Student: The target is a DM13 domain-containing protein from Tylenchomorpha: MLQSGPIKVLDTKTIEVTEFTFLSDNLPAWFMVGKEIMPNAKGHIVPIFDKINKSFNCDSLREYHNETVTLRLPDPFDIKDVFWFAIFSIPRNIPLSHIYLPYNDMQLPPDLVNLQTPQCIWRRNIA

The starting nanobody, numbered sequentially along its chain, is: DVQLVESGGGLVQPGGSLRLSCAASESIVRHNDMAWYRQGPGEQRELVAVILKSGRTIYADSVKGRFTISRDNAKNMVYLLMSNLRPEDTAVYYCNRLEGGPWGQGTQVTVSS

Folding the sequences together gives this model.
Amino acid sequence: MLQSGPIKVLDTKTIEVTEFTFLSDNLPAWFMVGKEIMPNAKGHIVPIFDKINKSFNCDSLREYHNETVTLRLPDPFDIKDVFWFAIFSIPRNIPLSHIYLPYNDMQLPPDLVNLQTPQCIWRRNIA
Amino acid sequence: DVQLVESGGGLVQPGGSLRLSCAASESIVRHNDMAWYRQGPGEQRELVAVILKSGRTIYADSVKGRFTISRDNAKNMVYLLMSNLRPEDTAVYYCNRLEGGPWGQGTQVTVSS
């Protein structure tokens, strides 16, 4: 099950996914962005931002049950630098869902949080 | 039902240019993200260029810098300007809404010396 309410772009760095439900059935997945015409593994993991602790989570998605999730694009990217936003399984090399971001000529609010946002790296654990 | 009519294809030499047109039977271009697709011999239809309702454009790497998608909302038209054409651009070209829908007959583009 993969559902959400509206995808909101709050500023040049911040995406809010409202009413997010994700039941992956053991399929590891991440929020991702990229510049290509279709989502693919060349994209960049978008960490989940914990507003209270001001911390970032790069891990694959847990189960979500109608929760609002705040995301921040990894440095150095702004929303205007990327074309697609997706939930993507890197090991399976497949998108579970995606949208295109319309922000080419739109004026977005500036990022007032102004925190360095990590570049998340996924590595296959091969024993 | 919406009908899409592609035109402007033809035979052209490598390095040449063509402008494809897409006429929709209803006023859908203004209200939808629109796209051009192509299908080469024995291949699946692939996405080539997208124009979002916002005006933002996105291109497949294979055509970036050579193709330009545009639209005219008043005329309910979508265009694909193709330049510096290569033999690998040979295909039937289709337009549609980005999410798909009924397909037109397409327009054949053949790039051959």

Tutor: All structures and binding effects here are model predictions, not laboratory measurements.

Student: The first trial puts Leu52Met/Ile58Tyr into the binder's CDR2. What happens?

Tutor: Leu52 rests on the target's Tyr100 and Pro102, and Ile58 on its Ile37, Phe83 and Tyr100. The variant is predicted to bind far worse, so the start remains the template. The binder shifts, and although Tyr58 hydrogen-bonds to target Asn104, neither new residue reaches Tyr100. The larger ring may not fit.

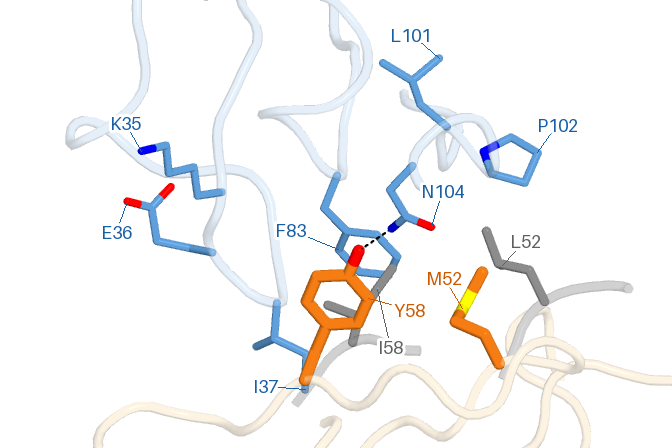
Leu52Met/Ile58Tyr near target Ile37, Phe83 and Pro102, with old side chains gray, new ones orange and target residues blue. The close-ups each come from a single predicted structure, whose polar contacts are dashed; the description keeps to bonds found in a majority of the models.

Student: And Leu52Pro/Ile58Leu, at the same positions?

Tutor: That ranks worse. The binder shifts again: Pro52 only grazes target Tyr103, while Leu58 keeps Ile37 and Phe83 but loses Tyr100. Proline may distort the loop.

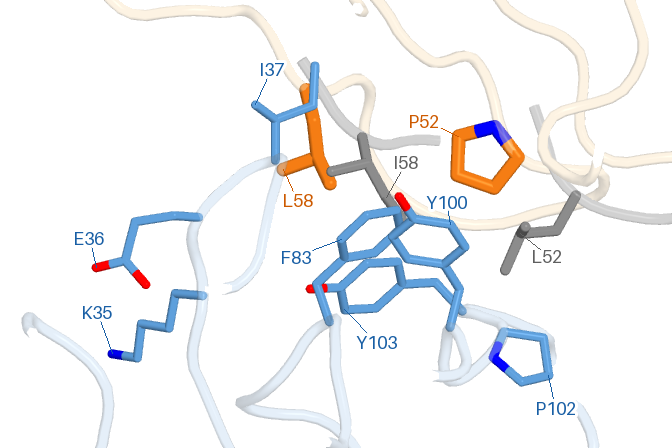
Leu52Pro/Ile58Leu near target Ile37, Phe83 and Tyr103.

Student: What about Lys53Arg/Gly100Lys, in CDR2 and CDR3?

Tutor: Neither original residue touches the target consistently. The pair is predicted to improve binding and enters the template. The new side chains make no lasting contact either, but binder Arg56 gains a hydrogen bond to the target's Tyr103 backbone, and binder Glu99 one to its His98. Any benefit seems indirect.

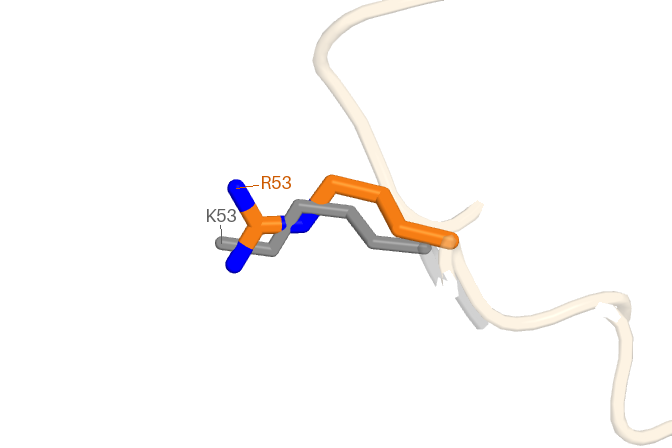
Lys53Arg, with no target residue close enough to draw.

Student: How does Leu52Phe/Thr57Lys fare?

Tutor: Leu52 lies against target Tyr100 and Pro102, while Thr57 just brushes Phe83. Binding is predicted to be worse. Phe52 adds target Phe83 and Lys57 finds no stable partner, while binder Ser54 loses its packing on Pro102. The ring may displace its neighbours.

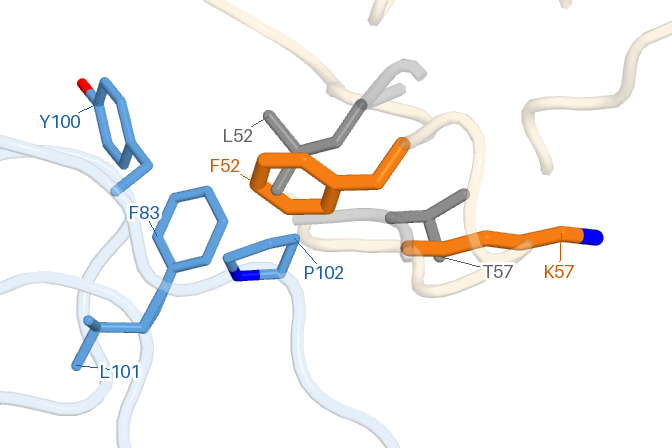
Leu52Phe/Thr57Lys near target Phe83, Tyr100 and Pro102.

Student: And Ser54Phe/Arg56Lys?

Tutor: Ser54 hydrogen-bonds to the target's Pro102 backbone, and Arg56 to its backbone at Lys80, Val82, Leu101 and Tyr103. This variant ranks better and becomes the template. Phe54 packs against target Pro102, Tyr103 and Gln107, and its backbone bonds to Asn104. Lys56 bonds to the target backbone at Ile79, Val82, Leu101 and Tyr103. The ring probably buries more surface, and lysine's compact charged tip may suit the clustered carbonyls, though either could be responsible.

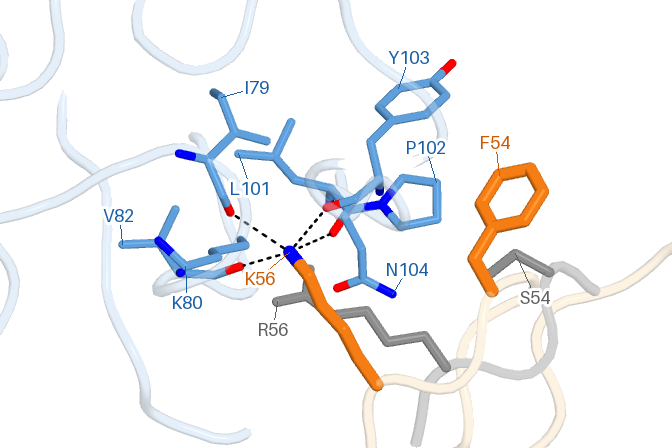
Ser54Phe/Arg56Lys among target Ile79, Val82 and Leu101 to Asn104.

Student: What does Lys56Asp/Glu99Leu do?

Tutor: Lys56 holds that backbone cluster, and Glu99 bonds to target His98. The pair is predicted to impair binding severely, and no reliable complex emerges. Aspartate is short, negative and unable to donate hydrogen bonds to carbonyls, while leucine cannot replace glutamate's bond. Both may contribute.

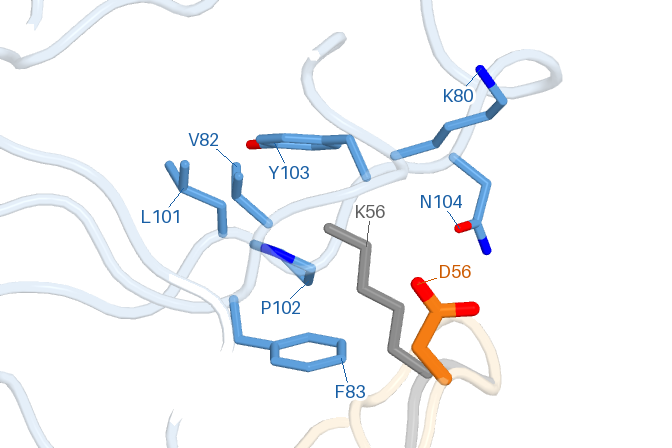
Lys56Asp laid onto the template's pose, near target Val82, Leu101 and Tyr103.

Student: How about Arg53Phe/Phe54Tyr?

Tutor: Both template residues lean on target Pro102, with Phe54 also covering Tyr103 and Gln107. It ranks far worse. Phe53 meets Gln107 and Tyr54 bonds to the Tyr103 backbone, but both leave Pro102. Binder Lys56 also loses its bonds to target Ile79 and Val82, suggesting that the loop sits less well.

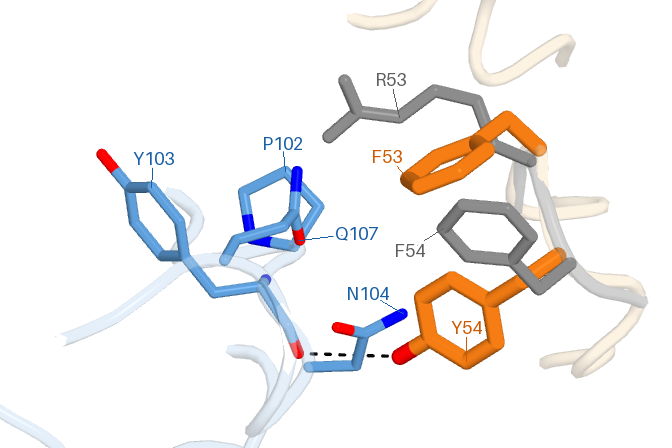
Arg53Phe/Phe54Tyr near target Pro102, Tyr103 and Gln107, with the old binder laid onto the new pose.

Student: And Lys56Tyr/Ile58Trp?

Tutor: These replace the lysine in the backbone cluster and the isoleucine on target Ile37, Phe83 and Tyr100. The design is predicted to bind far worse, with no trustworthy pose. The rings are probably too bulky, and the positive charge is gone.

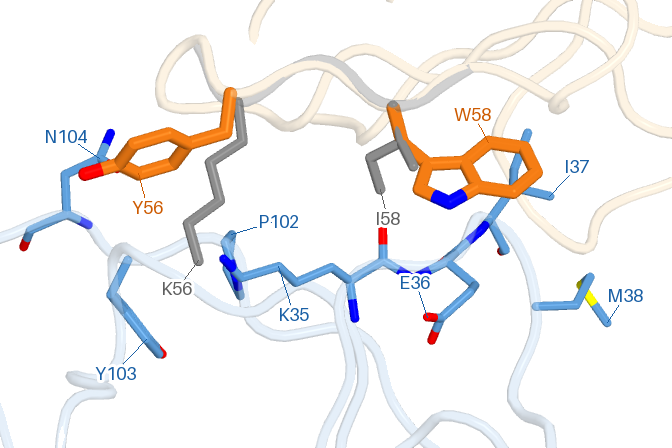
Lys56Tyr/Ile58Trp laid onto the template's pose, near target Ile37, Met38 and Pro102.

Student: What comes of Tyr59Gln/Leu98Asn?

Tutor: Tyr59 skims target Ile37, and the binder's Leu98, in CDR3, packs against target Tyr100. This ranks worse. Gln59 still skims Ile37, but Asn98 loses the tyrosine, and binder Glu99 loses its bond to target His98. A hydrophobic side chain probably suits that aromatic ring better.

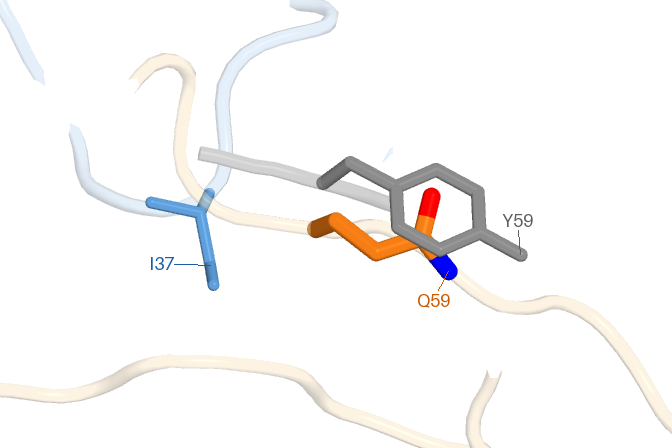
Tyr59Gln beside target Ile37.

Student: And Thr57Leu/Ile58Asn?

Tutor: Thr57 hardly meets target Phe83, while Ile58 packs against Ile37, Phe83 and Tyr100. The variant is predicted to bind better and becomes the template. Leu57 remains peripheral. Asn58 keeps Ile37 and Phe83 and hydrogen-bonds to the target's Lys35 and Glu36 backbone. Binder Val50 and Leu52 now reach target Phe83, and binder Glu99 bonds to target Tyr100. The amide plausibly satisfies backbone groups that isoleucine cannot, though its effect is not isolated.

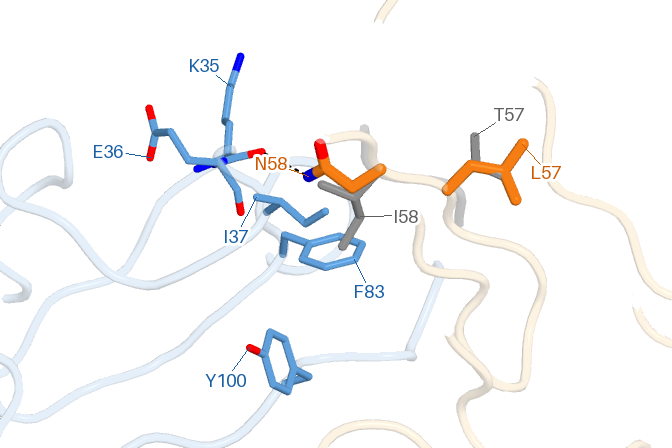
Thr57Leu/Ile58Asn near target Lys35, Glu36, Ile37 and Phe83.

Student: What if Lys56Arg/Asn58Ile restores those starting residues?

Tutor: Lys56 and Asn58 each grip target backbone, in the cluster and at Lys35 and Glu36 respectively. The reversal ranks far worse. Arg56 bonds to target Lys80 instead of Ile79. Ile58 regains target Tyr100 but loses the backbone bonds, and binder Leu52 leaves Phe83 and Tyr100. This suggests that the template's lysine, its asparagine or both matter.

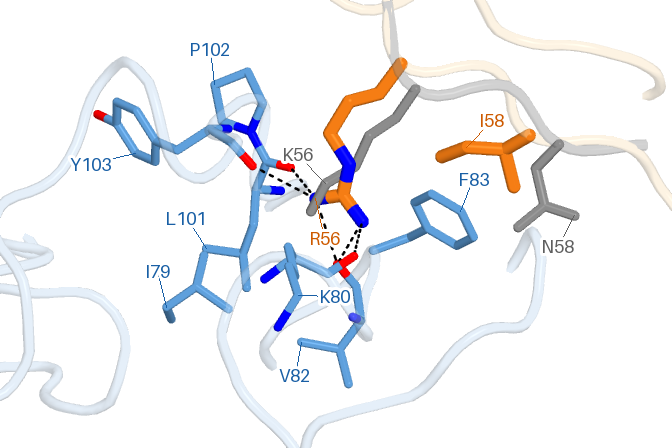
Lys56Arg/Asn58Ile near target Ile79, Lys80, Phe83 and Leu101.

Student: How does Leu57Val/Asn58Asp compare?

Tutor: Leu57 grazes target Phe83, and Asn58 bonds to the Lys35 and Glu36 backbone. The substitutions are predicted to impair binding greatly. Val57 still grazes Phe83, and Asp58 keeps the packing but loses the bonds. Aspartate has asparagine's shape without its donor group, and its charge may repel target Glu36.

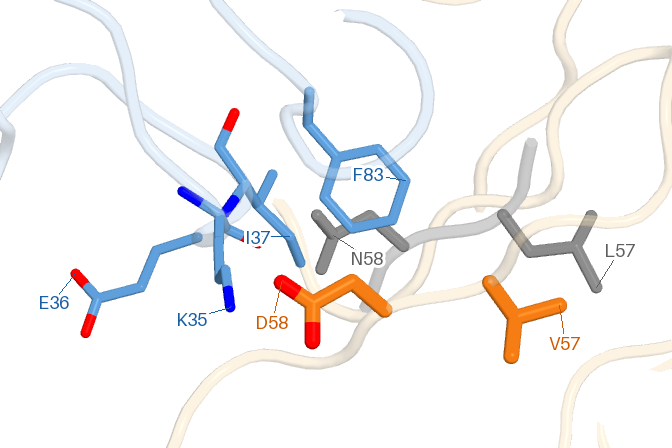
Leu57Val/Asn58Asp near target Lys35, Glu36 and Ile37.

Student: And Phe54Tyr/Asn58Val?

Tutor: Phe54 covers target Pro102, Tyr103 and Gln107, while Asn58 holds Lys35 and Glu36. Predicted binding is far worse. Tyr54 keeps the packing but loses the backbone bond to target Asn104, and Val58 touches Ile37 and Phe83 without hydrogen bonding. Packing alone seems insufficient.

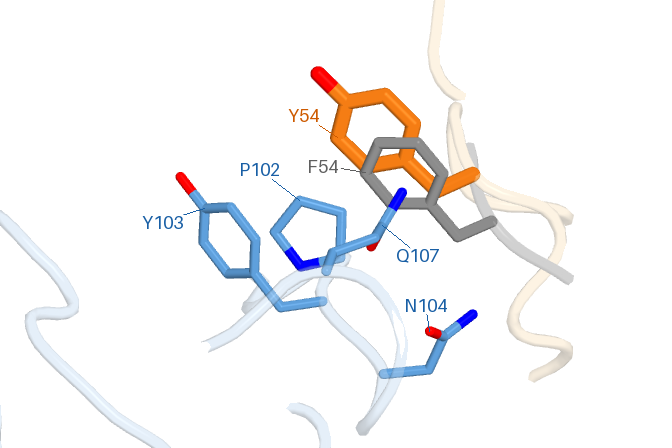
Phe54Tyr against target Pro102, Tyr103, Asn104 and Gln107.

Student: What about Leu52Ile/Lys56Arg?

Tutor: Leu52 contacts target Phe83, Tyr100 and Pro102, with Lys56 in the backbone cluster. The pair ranks worse. Ile52 keeps the same partners, but Arg56 trades its bonds to target Ile79 and Tyr103 for one to Lys80. Binder Phe54 loses target Tyr103 and Asn104, so either change in shape may nudge the loop.

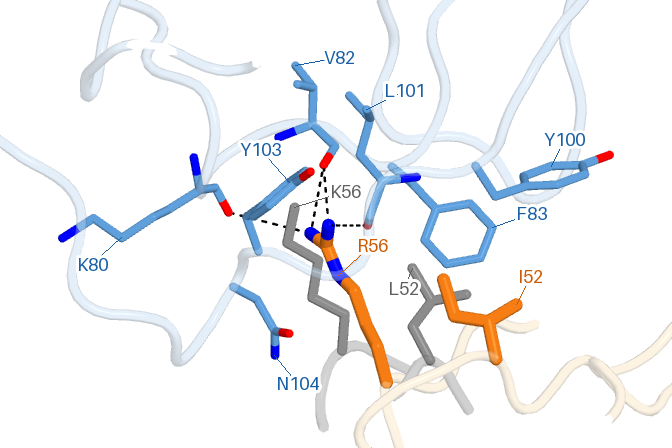
Leu52Ile/Lys56Arg near target Lys80, Phe83, Tyr100 and Tyr103.

Student: And Leu52Val/Tyr59Leu?

Tutor: Leu52 spans that same patch, and Tyr59 lightly touches target Ile37. This is predicted to bind much worse. Leu59 keeps the light touch, but Val52 misses target Phe83. Binder Phe54 loses target Tyr103 and Asn104, and binder Lys56 loses Ile79. Valine may be too short to support the loop.

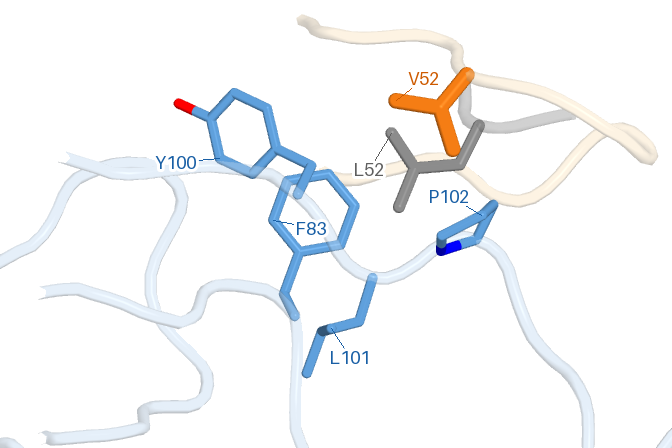
Leu52Val near target Phe83, Tyr100 and Pro102.

Student: How does Leu52Ile/Asn58Tyr do?

Tutor: Both template residues touch target Phe83, and Asn58 also holds the Lys35 and Glu36 backbone. It ranks far worse, with no dependable pose. Since Ile52 can keep its contacts, the bulky tyrosine is the likelier cause.

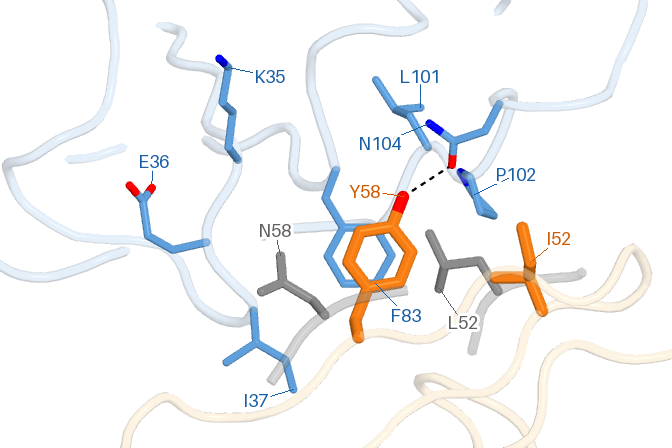
Leu52Ile/Asn58Tyr near target Lys35, Glu36, Ile37 and Phe83.

Student: Which design is best overall?

Tutor: The template carrying Lys53Arg/Ser54Phe/Arg56Lys/Thr57Leu/Ile58Asn/Gly100Lys, which is predicted to bind far better than the start, with a confidently modelled interface: DVQLVESGGGLVQPGGSLRLSCAASESIVRHNDMAWYRQGPGEQRELVAVILRFGKLNYADSVKGRFTISRDNAKNMVYLLMSNLRPEDTAVYYCNRLEKGPWGQGTQVTVSS

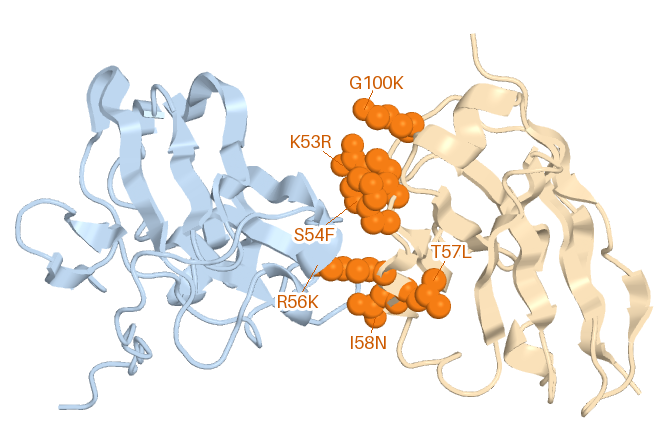
The final complex, target pale blue and binder pale orange, with side chains that differ from the start as orange spheres.

Student: What does this target want from a binder?

Tutor: The predictions favor a CDR2 that combines hydrophobic packing with hydrogen bonds to exposed target backbone. They favor lysine at binder position 56 for the backbone of target Ile79, Val82, Leu101 and Tyr103, and asparagine at 58 for that of Lys35 and Glu36. Leucine at 52 suits the target's Phe83, Tyr100 and Pro102, and phenylalanine at 54 its Pro102, Tyr103 and Gln107. In support, binder Leu47 and Val50 cover target Ile37, while binder Leu98 and Glu99 engage target Tyr100 and His98.

The predictions disfavor aspartate or large rings at binder positions 56 and 58, tyrosine at 54, asparagine at 98 and every replacement tried for Leu52. Since the substitutions come in pairs, each single-position preference remains an inference.